The site on this MmcQ/YjbR family DNA-binding protein, from a Verrucomicrobiales bacterium, asks an antibody to satisfy several chemistries at once. Its strands and loops present carboxylates, lysines and exposed aromatic rings, while a neighbouring helix mixes hydrophobic and acidic side chains. All structures and binding outcomes here are computed estimates, and none has been measured.

Target: MVDSKPVQFIRGTATALPEVEEGSVCNKTAFKAGKKNFLFLGSDGEGYDVKLKLQESLEEAAEFSTGQGESINVGSNGWVDLEFSHDKSLPQPVLVRWIRESYQLLVPRKLHSKLEGN

Starting Fv: VH: EVQLVESGGGLVQPGGSLRLSCAASGFTIRDYYMHWVRQAPGKGLEWVASISPKGYRKSYADSVKGRFTISADTSKNTAYLQMNSLRAEDTAVYYCARLIQYVYQGGRIIPNGEYWGQGTLVTVSS VL: DIQMTQSPSSLSASVGDRVTITCRASQSIDDELAWYQQKPGKAPKLLIYSASTLESGVPSRFSGSRSGTDFTLTISSLQPEDFATYYCQQKLSFPRVTFGQGTKVEIK

This is the structural model for those sequences.
């Protein structure tokens, strides 16, 4: 079973962050650091989904959700659900910023210093 | 007004099949996650299946995976639950639901409601 | 998987009583918890979402709170229409959700 290009990118971006471990939560890959899940990734033959938490990027996420044809749903407390077919994705710079933002919101601050240099 | 109306329940023998329908009005189902939740007589609520707004993601409880299929027909604004290889333990009232979702508007996260149907009874007995 | 342990399974109370129902998650679920009320023969009704936010039209005698993975539904002064079964539901794994086993609140 081979991950599609968007799924490979999301997995690679998440695992590049400090102290990230992969686990499983309810049949999705859960990415965590410091015992905190910051990204959930689901995938099958039809498409993929991503769940992450935003705060500063919520307005940007809402702009994507009103753009028609995109499945981006803002949830309670800043949790955002993304749904795509395997041939579609958010721009890679946007995914990098959002994944990093979720990490910073949820993962203990002592790990954040490693984002900058190490 | 938002309404969800389930249909297709009934009596079926073990190993049989049924298709449940959830006709939605007052909103467009392709904009929302749709869910099936069941409740066996005298028991608690059990989530069964969900379908994402565009239909790219379908999720199932372990107890029904491989036997049940959720789908949606946007032209009829209707969600479906195809139930195959039915067992006695599938006996329940089946609810269709649009669980609470949100919009981001004016700098705030605003809920846009949660709606349930009144349920349809499925009885699986020998 | 995320398990929700709800207690008590049932309780008896009188009109005017303060009622407390507890739900514990098997792991952190942030504030992604909802409370539902269900009366016999009816669909569940959402009371509280995001652990502590009241759904529109829900009386202020209902409140929700969180301490770590422990969540509490409180009814400050029980009314005749509050005799029902209550369920917690976690939403962190949305669209997969998990309900607690339920708490039946009965008239004493």
């Amino acid at each position: 079973m081979v991950d599609s290009k968007p799924v490979q990118f999301i997995r690679g971006t998440a695992t590049a962050l400090p102290e990230v471990e992969e686990g499983s939560v309810c049949n999705k890959t859960a990415f965590k650091a410091g015992k905190k899940n910051f990204l959930f990734l689901g995938s099958d033959g039809e498409g993929y989904d991503v769940k992450l938490k935003l705060q500063e990027s919520l307005e940007e996420a809402a702009e994507f959700s009103t753009g028609q044809g995109e499945s981006i749903n803002v949830g309670s407390n800043g949790w955002v659900d993304l749904e795509f077919s395997h041939d579609k994705s958010l721009p890679q710079p946007v995914l990098v910023r959002w994944i990093r933002e979720s990490y910073q919101l949820l993962v203990p601050r002592k790990l954040h210093s490693k984002l900058e240099g190490n | 007004e938002v309404q969800l109306v389930e249909s297709g329940g009934g009596l079926v023998q073990p190993g049989g099949s049924l298709r449940l329908s959830c006709a939605a009005s007052g909103f467009t189902i392709r904009d929302y996650y749709m869910h099936w939740v069941r409740q066996a007589p005298g028991k608690g609520l059990e989530w069964v299946a969900s379908i994402s707004p565009k239909g790219y993601r379908k999720s199932y409880a372990d107890s029904v995976k491989g036997r049940f299929t959720i789908s949606a027909d946007t032209s009829k604004n209707t969600a479906y639950l195809q139930m195959n290889s039915l067992r006695a333990e599938d006996t329940a009232v089946y609810y269709c639901a649009r669980l609470i979702q949100y919009v981001y508007q004016g700098g705030r996260i605003i809920p846009n409601g949660e709606y349930w149907g009144q349920g349809t009874l499925v009885t699986v007995s020998s | 998987d995320i398990q929700m342990t709800q207690s008590p399974s049932s309780l008896s109370a009188s009109v005017g009583d303060r009622v407390t129902i507890t739900c514990r998650a098997s792991q952190s679920i942030d504030d992604e918890l909802a409370w539902y009320q269900q009366k016999p023969g009816k669909a569940p009704k959402l009371l509280i979402y995001s652990a502590s936010t009241l759904e529109s039209g829900v009386p202020s005698r209902f409140s929700g709170s969180r301490s770590g993975t422990d969540f509490t539904l409180t009814i400050s002064s029980l009314q005749p229409e509050d005799f029902a079964t209550y369920y917690c539901q976690q939403k962190l794994s949305f669209p997969r959700v998990t309900f607690g086993q339920g708490t039946k609140v009965e008239i004493k």

Numbering is sequential along each chain. H: and L: mark the antibody's heavy and light chains, and unprefixed residues belong to the target. The baseline is the best design so far, initially the starting Fv.

The first trial takes L:aspartate 31 to leucine and L:serine 50 to leucine: a worse binder, by prediction. Position 31 only grazes Asn77 either way, while L:Leu50 replaces a hydrogen bond to Ser76 with simple packing. Backbone bonds to Lys28 and Lys51 also disappear. Leucine may suit this polar loop poorly, and the baseline stands.

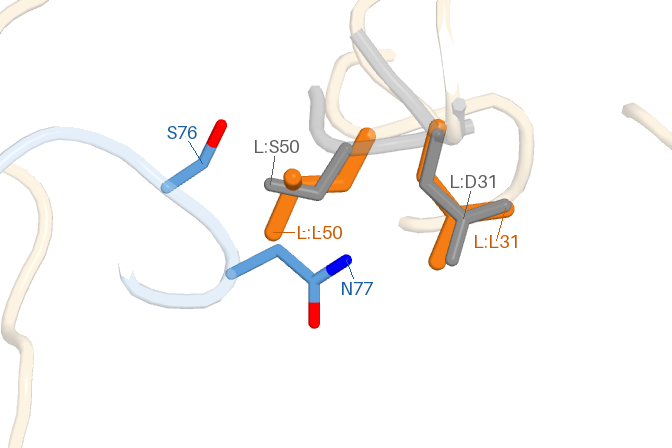
Leucines at L:31 and L:50 near Ser76 and Asn77, with old side chains gray, new ones orange and target residues blue. The close-ups each come from a single predicted structure, whose polar contacts are dashed; the text goes by what most predictions agree on, which may be fewer bonds.

Per the model, binding after H:serine 52 to histidine and L:glutamate 32 to tyrosine moves sharply downward. The original residues hydrogen-bond to Glu83 and Ser76, respectively. Either ring might crowd its site, but the complex cannot be placed reliably enough to tell.

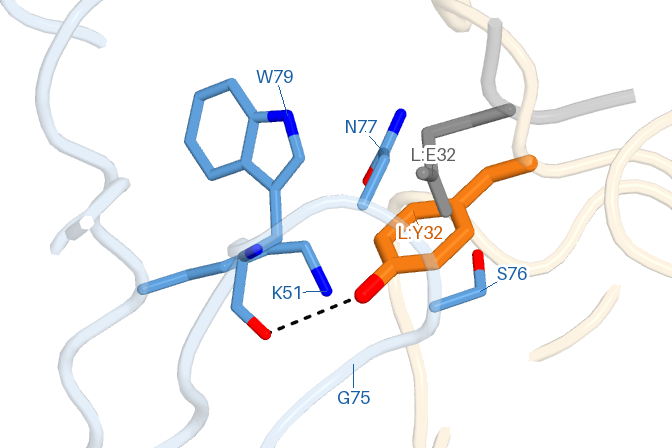
L:glutamate 32 to tyrosine, with Lys51, Ser76 and Trp79.

Should H:glycine 55 to serine and L:leucine 92 to phenylalanine be adopted, the target is expected to be held more tightly. In CDR-H2, H:Ser55 exchanges a backbone bond to Glu83 for a hydrogen bond to Ser71. In CDR-L3, L:Phe92 keeps the leucine's contacts with Phe40 and Trp79 and its backbone bond to Lys51, and now also lies against that lysine. A ring plausibly fills this aromatic patch better, though the antibody also repositions. This pair enters the baseline.

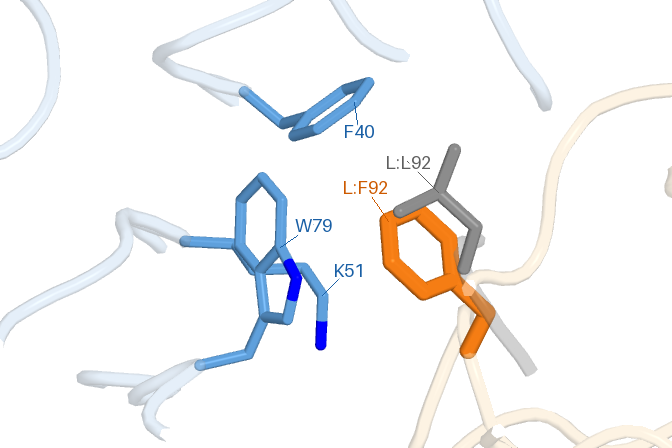
L:leucine 92 to phenylalanine, beside Phe40, Lys51 and Trp79.

Per the model, H:arginine 57 to lysine with L:aspartate 30 to glutamate probably impairs recognition. The arginine bridges Asp44 and Asp49 and bonds to the Tyr48 backbone; of these, lysine keeps only Asp49. L:Glu30 loses the Lys53 salt bridge and hydrogen bonds to Asn77 and Trp79. Both charges are conserved, so geometry seems to matter.

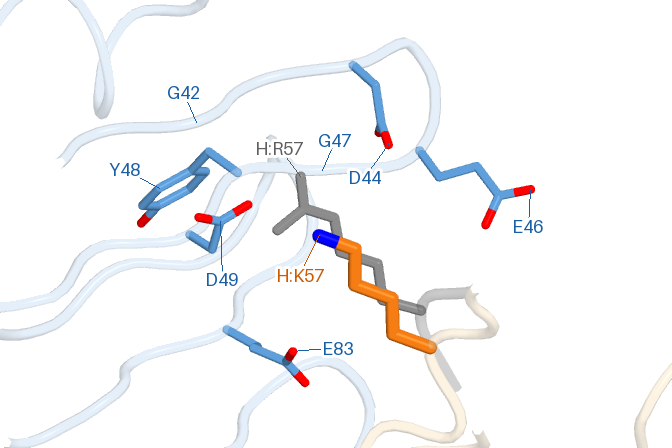
H:arginine 57 to lysine, among Asp44, Tyr48, Asp49 and Glu83.

Relative to the baseline, H:tyrosine 102 to alanine and H:tyrosine 104 to leucine make the predicted interaction much weaker. In CDR-H3, H:Ala102 gains a backbone bond to Val74 but no longer covers Gly75 and Ser76. H:Leu104 slides along the helix, leaving Leu58 for Glu63. Lost aromatic surface is a likely cost.

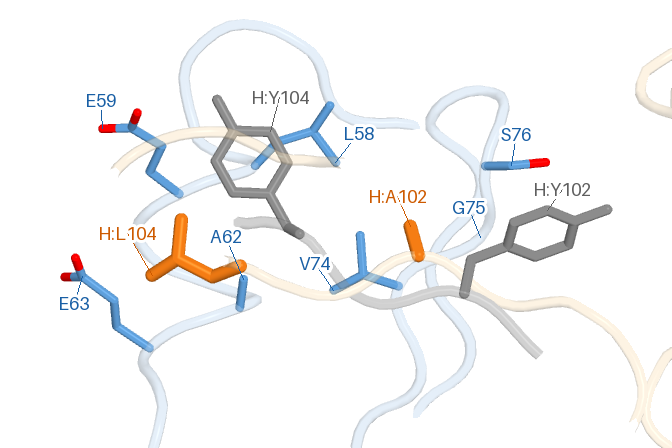
H:tyrosine 102 to alanine and H:tyrosine 104 to leucine, with Leu58, Ala62, Gly75 and Ser76.

Next come L:aspartate 30 to serine and L:serine 50 to threonine: a poorer predicted binder. L:Ser30 gives up the aspartate's links to Lys53, Asn77 and Trp79, and L:Thr50 loses the Ser76 hydrogen bond. Polarity alone appears insufficient here.

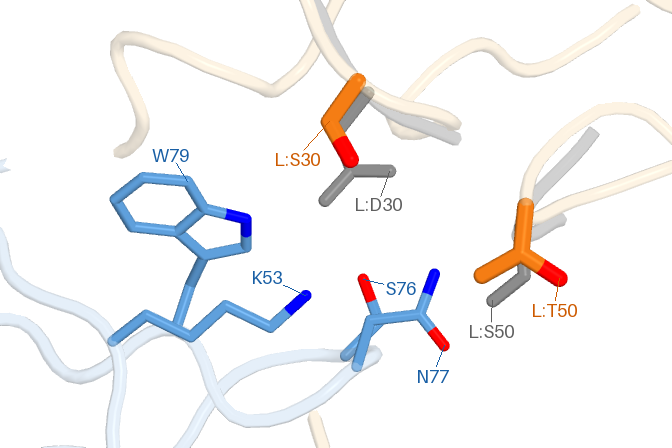
L:aspartate 30 to serine and L:serine 50 to threonine, near Lys53, Ser76, Asn77 and Trp79.

After H:tyrosine 104 to methionine and L:phenylalanine 92 to tyrosine, modelled binding falls steeply. The mutations alter both the helix contact and the Phe40–Trp79 contact, but no trustworthy structure emerges to show which matters more.

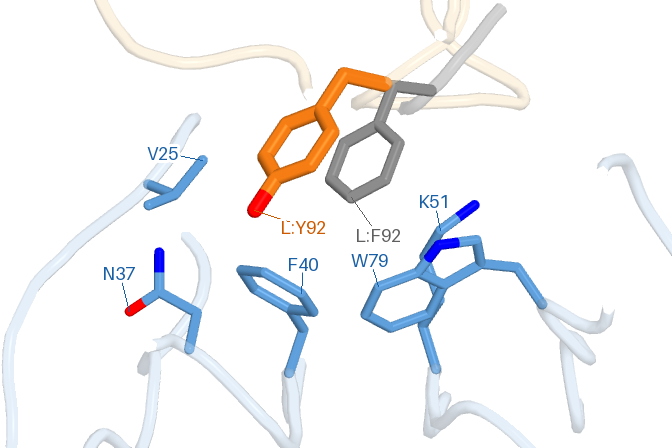
L:phenylalanine 92 to tyrosine, with Phe40, Lys51 and Trp79.

With H:tyrosine 56 to isoleucine, H:lysine 58 to threonine and L:phenylalanine 94 to serine, the target should be held more tightly, by prediction. The tyrosine only brushes Glu46, whereas H:Ile56 nestles between Gly69–Ser71 and Glu83–Ser85. H:Thr58 keeps the backbone bond to Glu46 and adds a side-chain one. These gains seem to outweigh L:Ser94 leaving Asn73 and H:Ser55 releasing Ser71. All three mutations join the baseline.

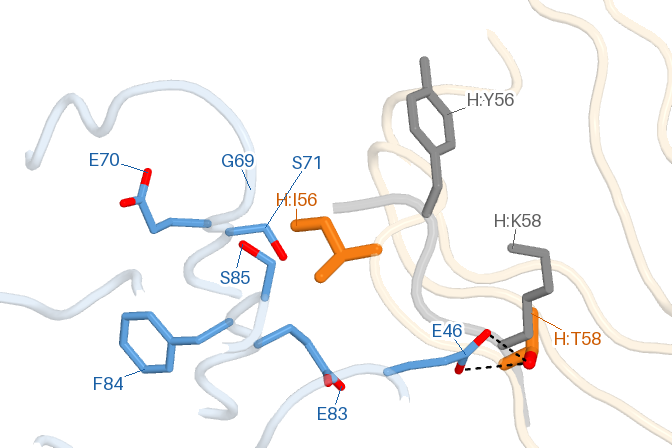
H:tyrosine 56 to isoleucine and H:lysine 58 to threonine, with Glu46, Ser71, Glu83 and Phe84.

The model suggests that H:serine 52 to alanine, H:isoleucine 56 to asparagine and H:arginine 57 to glutamine severely impair recognition. H:Ala52 retreats from Glu83, and H:Asn56 finds no lasting partner. Neutral H:Gln57 bonds to the Phe84 backbone but forfeits salt bridges to Asp44, Asp49 and Glu83, presumably leaving that acidic cluster uncompensated.

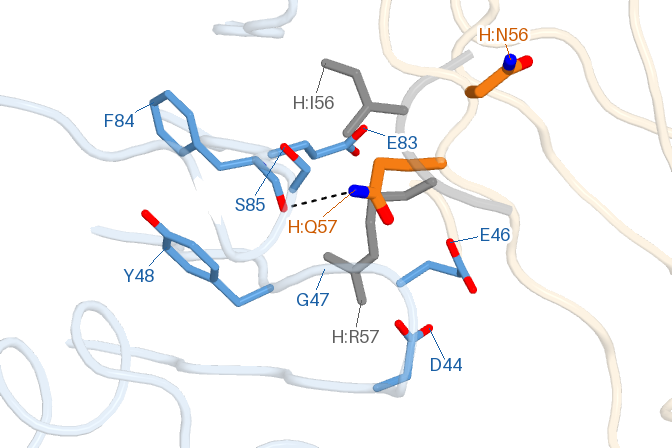
H:arginine 57 to glutamine and H:isoleucine 56 to asparagine, near Asp44, Glu83 and Phe84.

Against the baseline, H:proline 53 to aspartate and L:phenylalanine 92 to tyrosine weaken the computed interaction. H:Asp53 gains hydrogen bonds to Ser71 and Asn73, which the proline scarcely reaches. L:Tyr92 retains Phe40 and bonds to the Lys51 backbone region, but trades Trp79 for Val25. That trade, or losing proline's rigidity, may outweigh the new bonds.

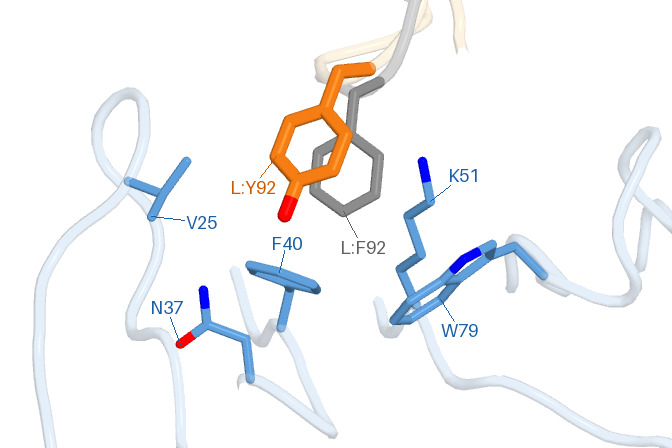
L:phenylalanine 92 to tyrosine, with Val25, Phe40, Lys51 and Trp79.

Then H:threonine 58 to proline and H:isoleucine 109 to asparagine: a worse binder in the model. Proline has neither a hydroxyl nor an amide hydrogen, and the Glu46 bonds vanish. H:Asn109 bonds to the Gly75 backbone but abandons the isoleucine's packing against Val74, Ser76 and Asn77, perhaps a poor exchange.

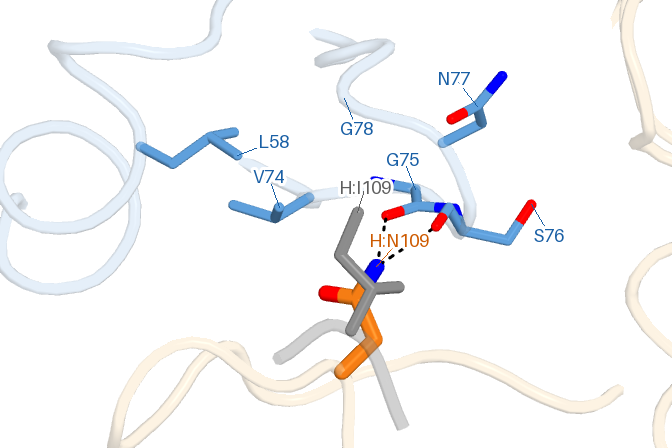
H:isoleucine 109 to asparagine, beside Val74 through Gly78.

Following L:glutamate 32 to aspartate and L:serine 93 to aspartate, predicted binding moves upward. The shorter L:Asp32 loses a salt bridge to Lys51, and L:Asp93 only skims Cys26, which the serine rests against, and Lys28. L:Ser94 gains a backbone bond to Lys28, but the contacts do not really explain the result. Both mutations are carried forward.

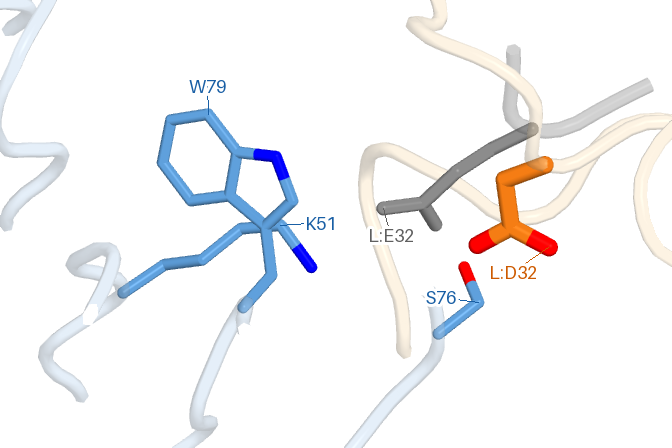
L:glutamate 32 to aspartate, near Lys51, Ser76 and Trp79.

Should H:tyrosine 33 to leucine and L:aspartate 30 to threonine be adopted, the expected hold on the target is far weaker. In the baseline, H:Tyr33 hydrogen-bonds to Asn73 and Glu83, and L:Asp30 to Asn77 and Trp79. Leucine has no hydroxyl to offer, though the new complex is too uncertain to interpret.

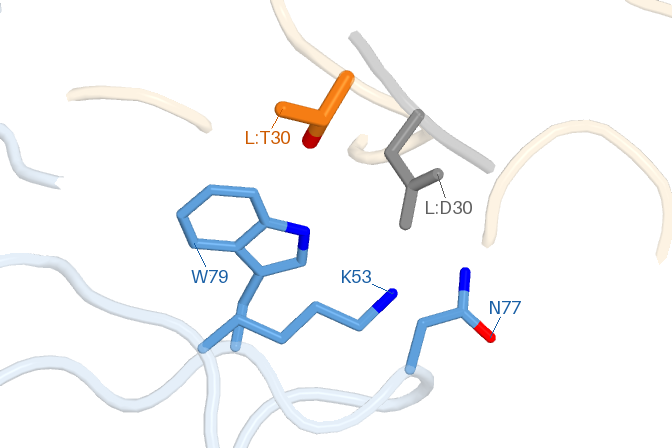
L:aspartate 30 to threonine, with Lys53, Asn77 and Trp79.

Per the model, H:tyrosine 102 to methionine with L:aspartate 30 to serine probably does serious harm to recognition. Methionine still covers Gly75 and Ser76, while L:Ser30 again loses the bonds to Asn77 and Trp79. The visible damage is mostly at L:30, but the missing ring may contribute.

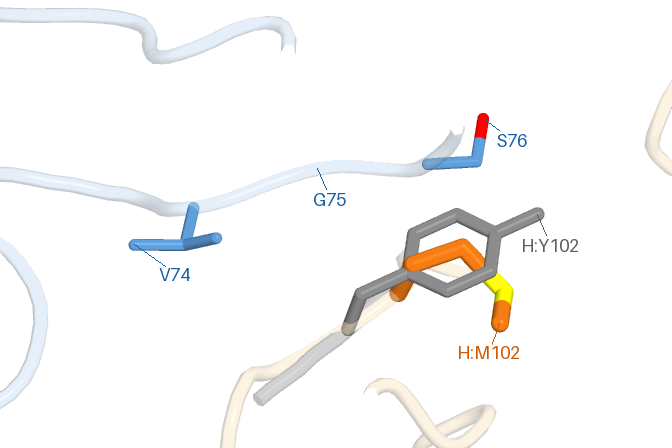
H:tyrosine 102 to methionine, beside Val74, Gly75 and Ser76.

Compared with the baseline, H:lysine 54 to serine and H:threonine 58 to serine make the predicted interaction weaker. H:Ser58 preserves the Glu46 bonds. H:Lys54 reaches the backbone of Thr66, Gly67 and Glu70, and serine seems too short to follow, making this the likelier cause.

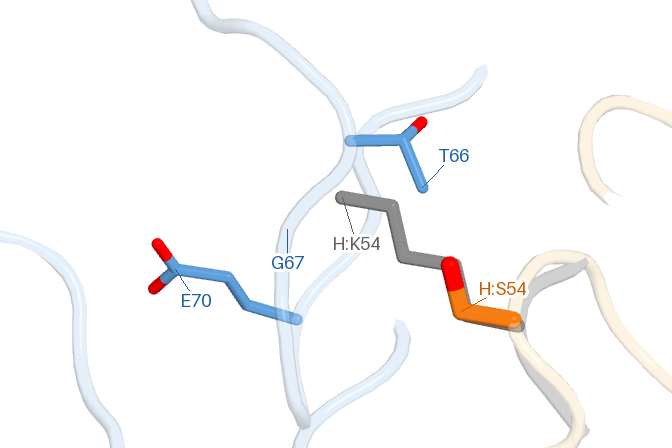
H:lysine 54 to serine, with Thr66, Gly67 and Glu70.

Now H:tyrosine 33 to asparagine and H:tyrosine 104 to phenylalanine: a much worse predicted binder. H:Phe104 stays on the helix, losing only Val74. H:Asn33 no longer engages Asn73 or Glu83, and the H:Arg57–Glu83 salt bridge also goes, suggesting that H:Tyr33 helps organize this region.

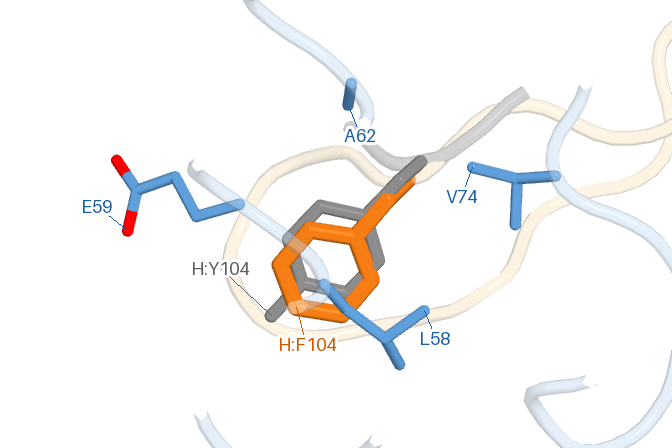
H:tyrosine 104 to phenylalanine, with Leu58, Glu59, Ala62 and Val74.

The best design overall combines H:Ser55, H:Ile56, H:Thr58, L:Asp32, L:Phe92, L:Asp93 and L:Ser94. It has a confidently modelled interface and is predicted to bind far better than the starting Fv.

Final Fv: VH: EVQLVESGGGLVQPGGSLRLSCAASGFTIRDYYMHWVRQAPGKGLEWVASISPKSIRTSYADSVKGRFTISADTSKNTAYLQMNSLRAEDTAVYYCARLIQYVYQGGRIIPNGEYWGQGTLVTVSS VL: DIQMTQSPSSLSASVGDRVTITCRASQSIDDDLAWYQQKPGKAPKLLIYSASTLESGVPSRFSGSRSGTDFTLTISSLQPEDFATYYCQQKFDSPRVTFGQGTKVEIK

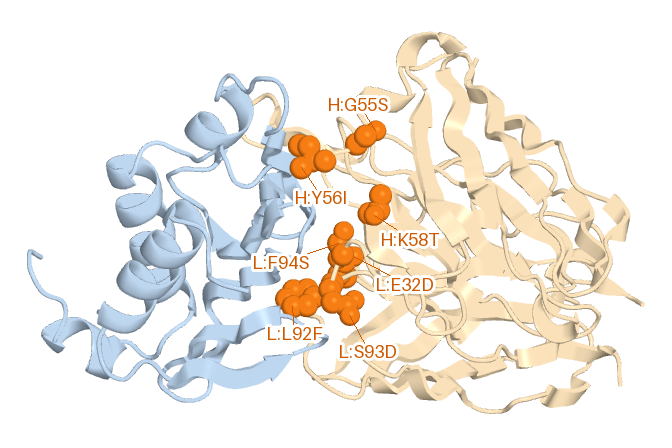
The final complex, with target pale blue, binder pale orange and side chains that differ from the start as orange spheres.

Because mutations always come in groups, preferences at single positions remain inferences. On the acidic side, the predictions favor arginine at H:57 for Asp44, Asp49 and Glu83, tyrosine at H:33 for Asn73 and Glu83, and a small hydroxyl at H:58 for Glu46. They favor a long donor at H:54 for the Thr66 loop and a branched hydrophobe at H:56 beside Phe84.

Elsewhere they favor tyrosines at H:102 and H:104 over Gly75–Ser76 and the helix, isoleucine at H:109 against Val74, phenylalanine at L:92 against Phe40 and Trp79, and aspartate at L:30 for Asn77 and Trp79. They disfavor rings at H:52 and L:32 together, proline at H:58, and swapping well-seated hydrophobic side chains for polar ones. Even substitutions that conserve charge deserve caution, since this target appears sensitive to reach and shape.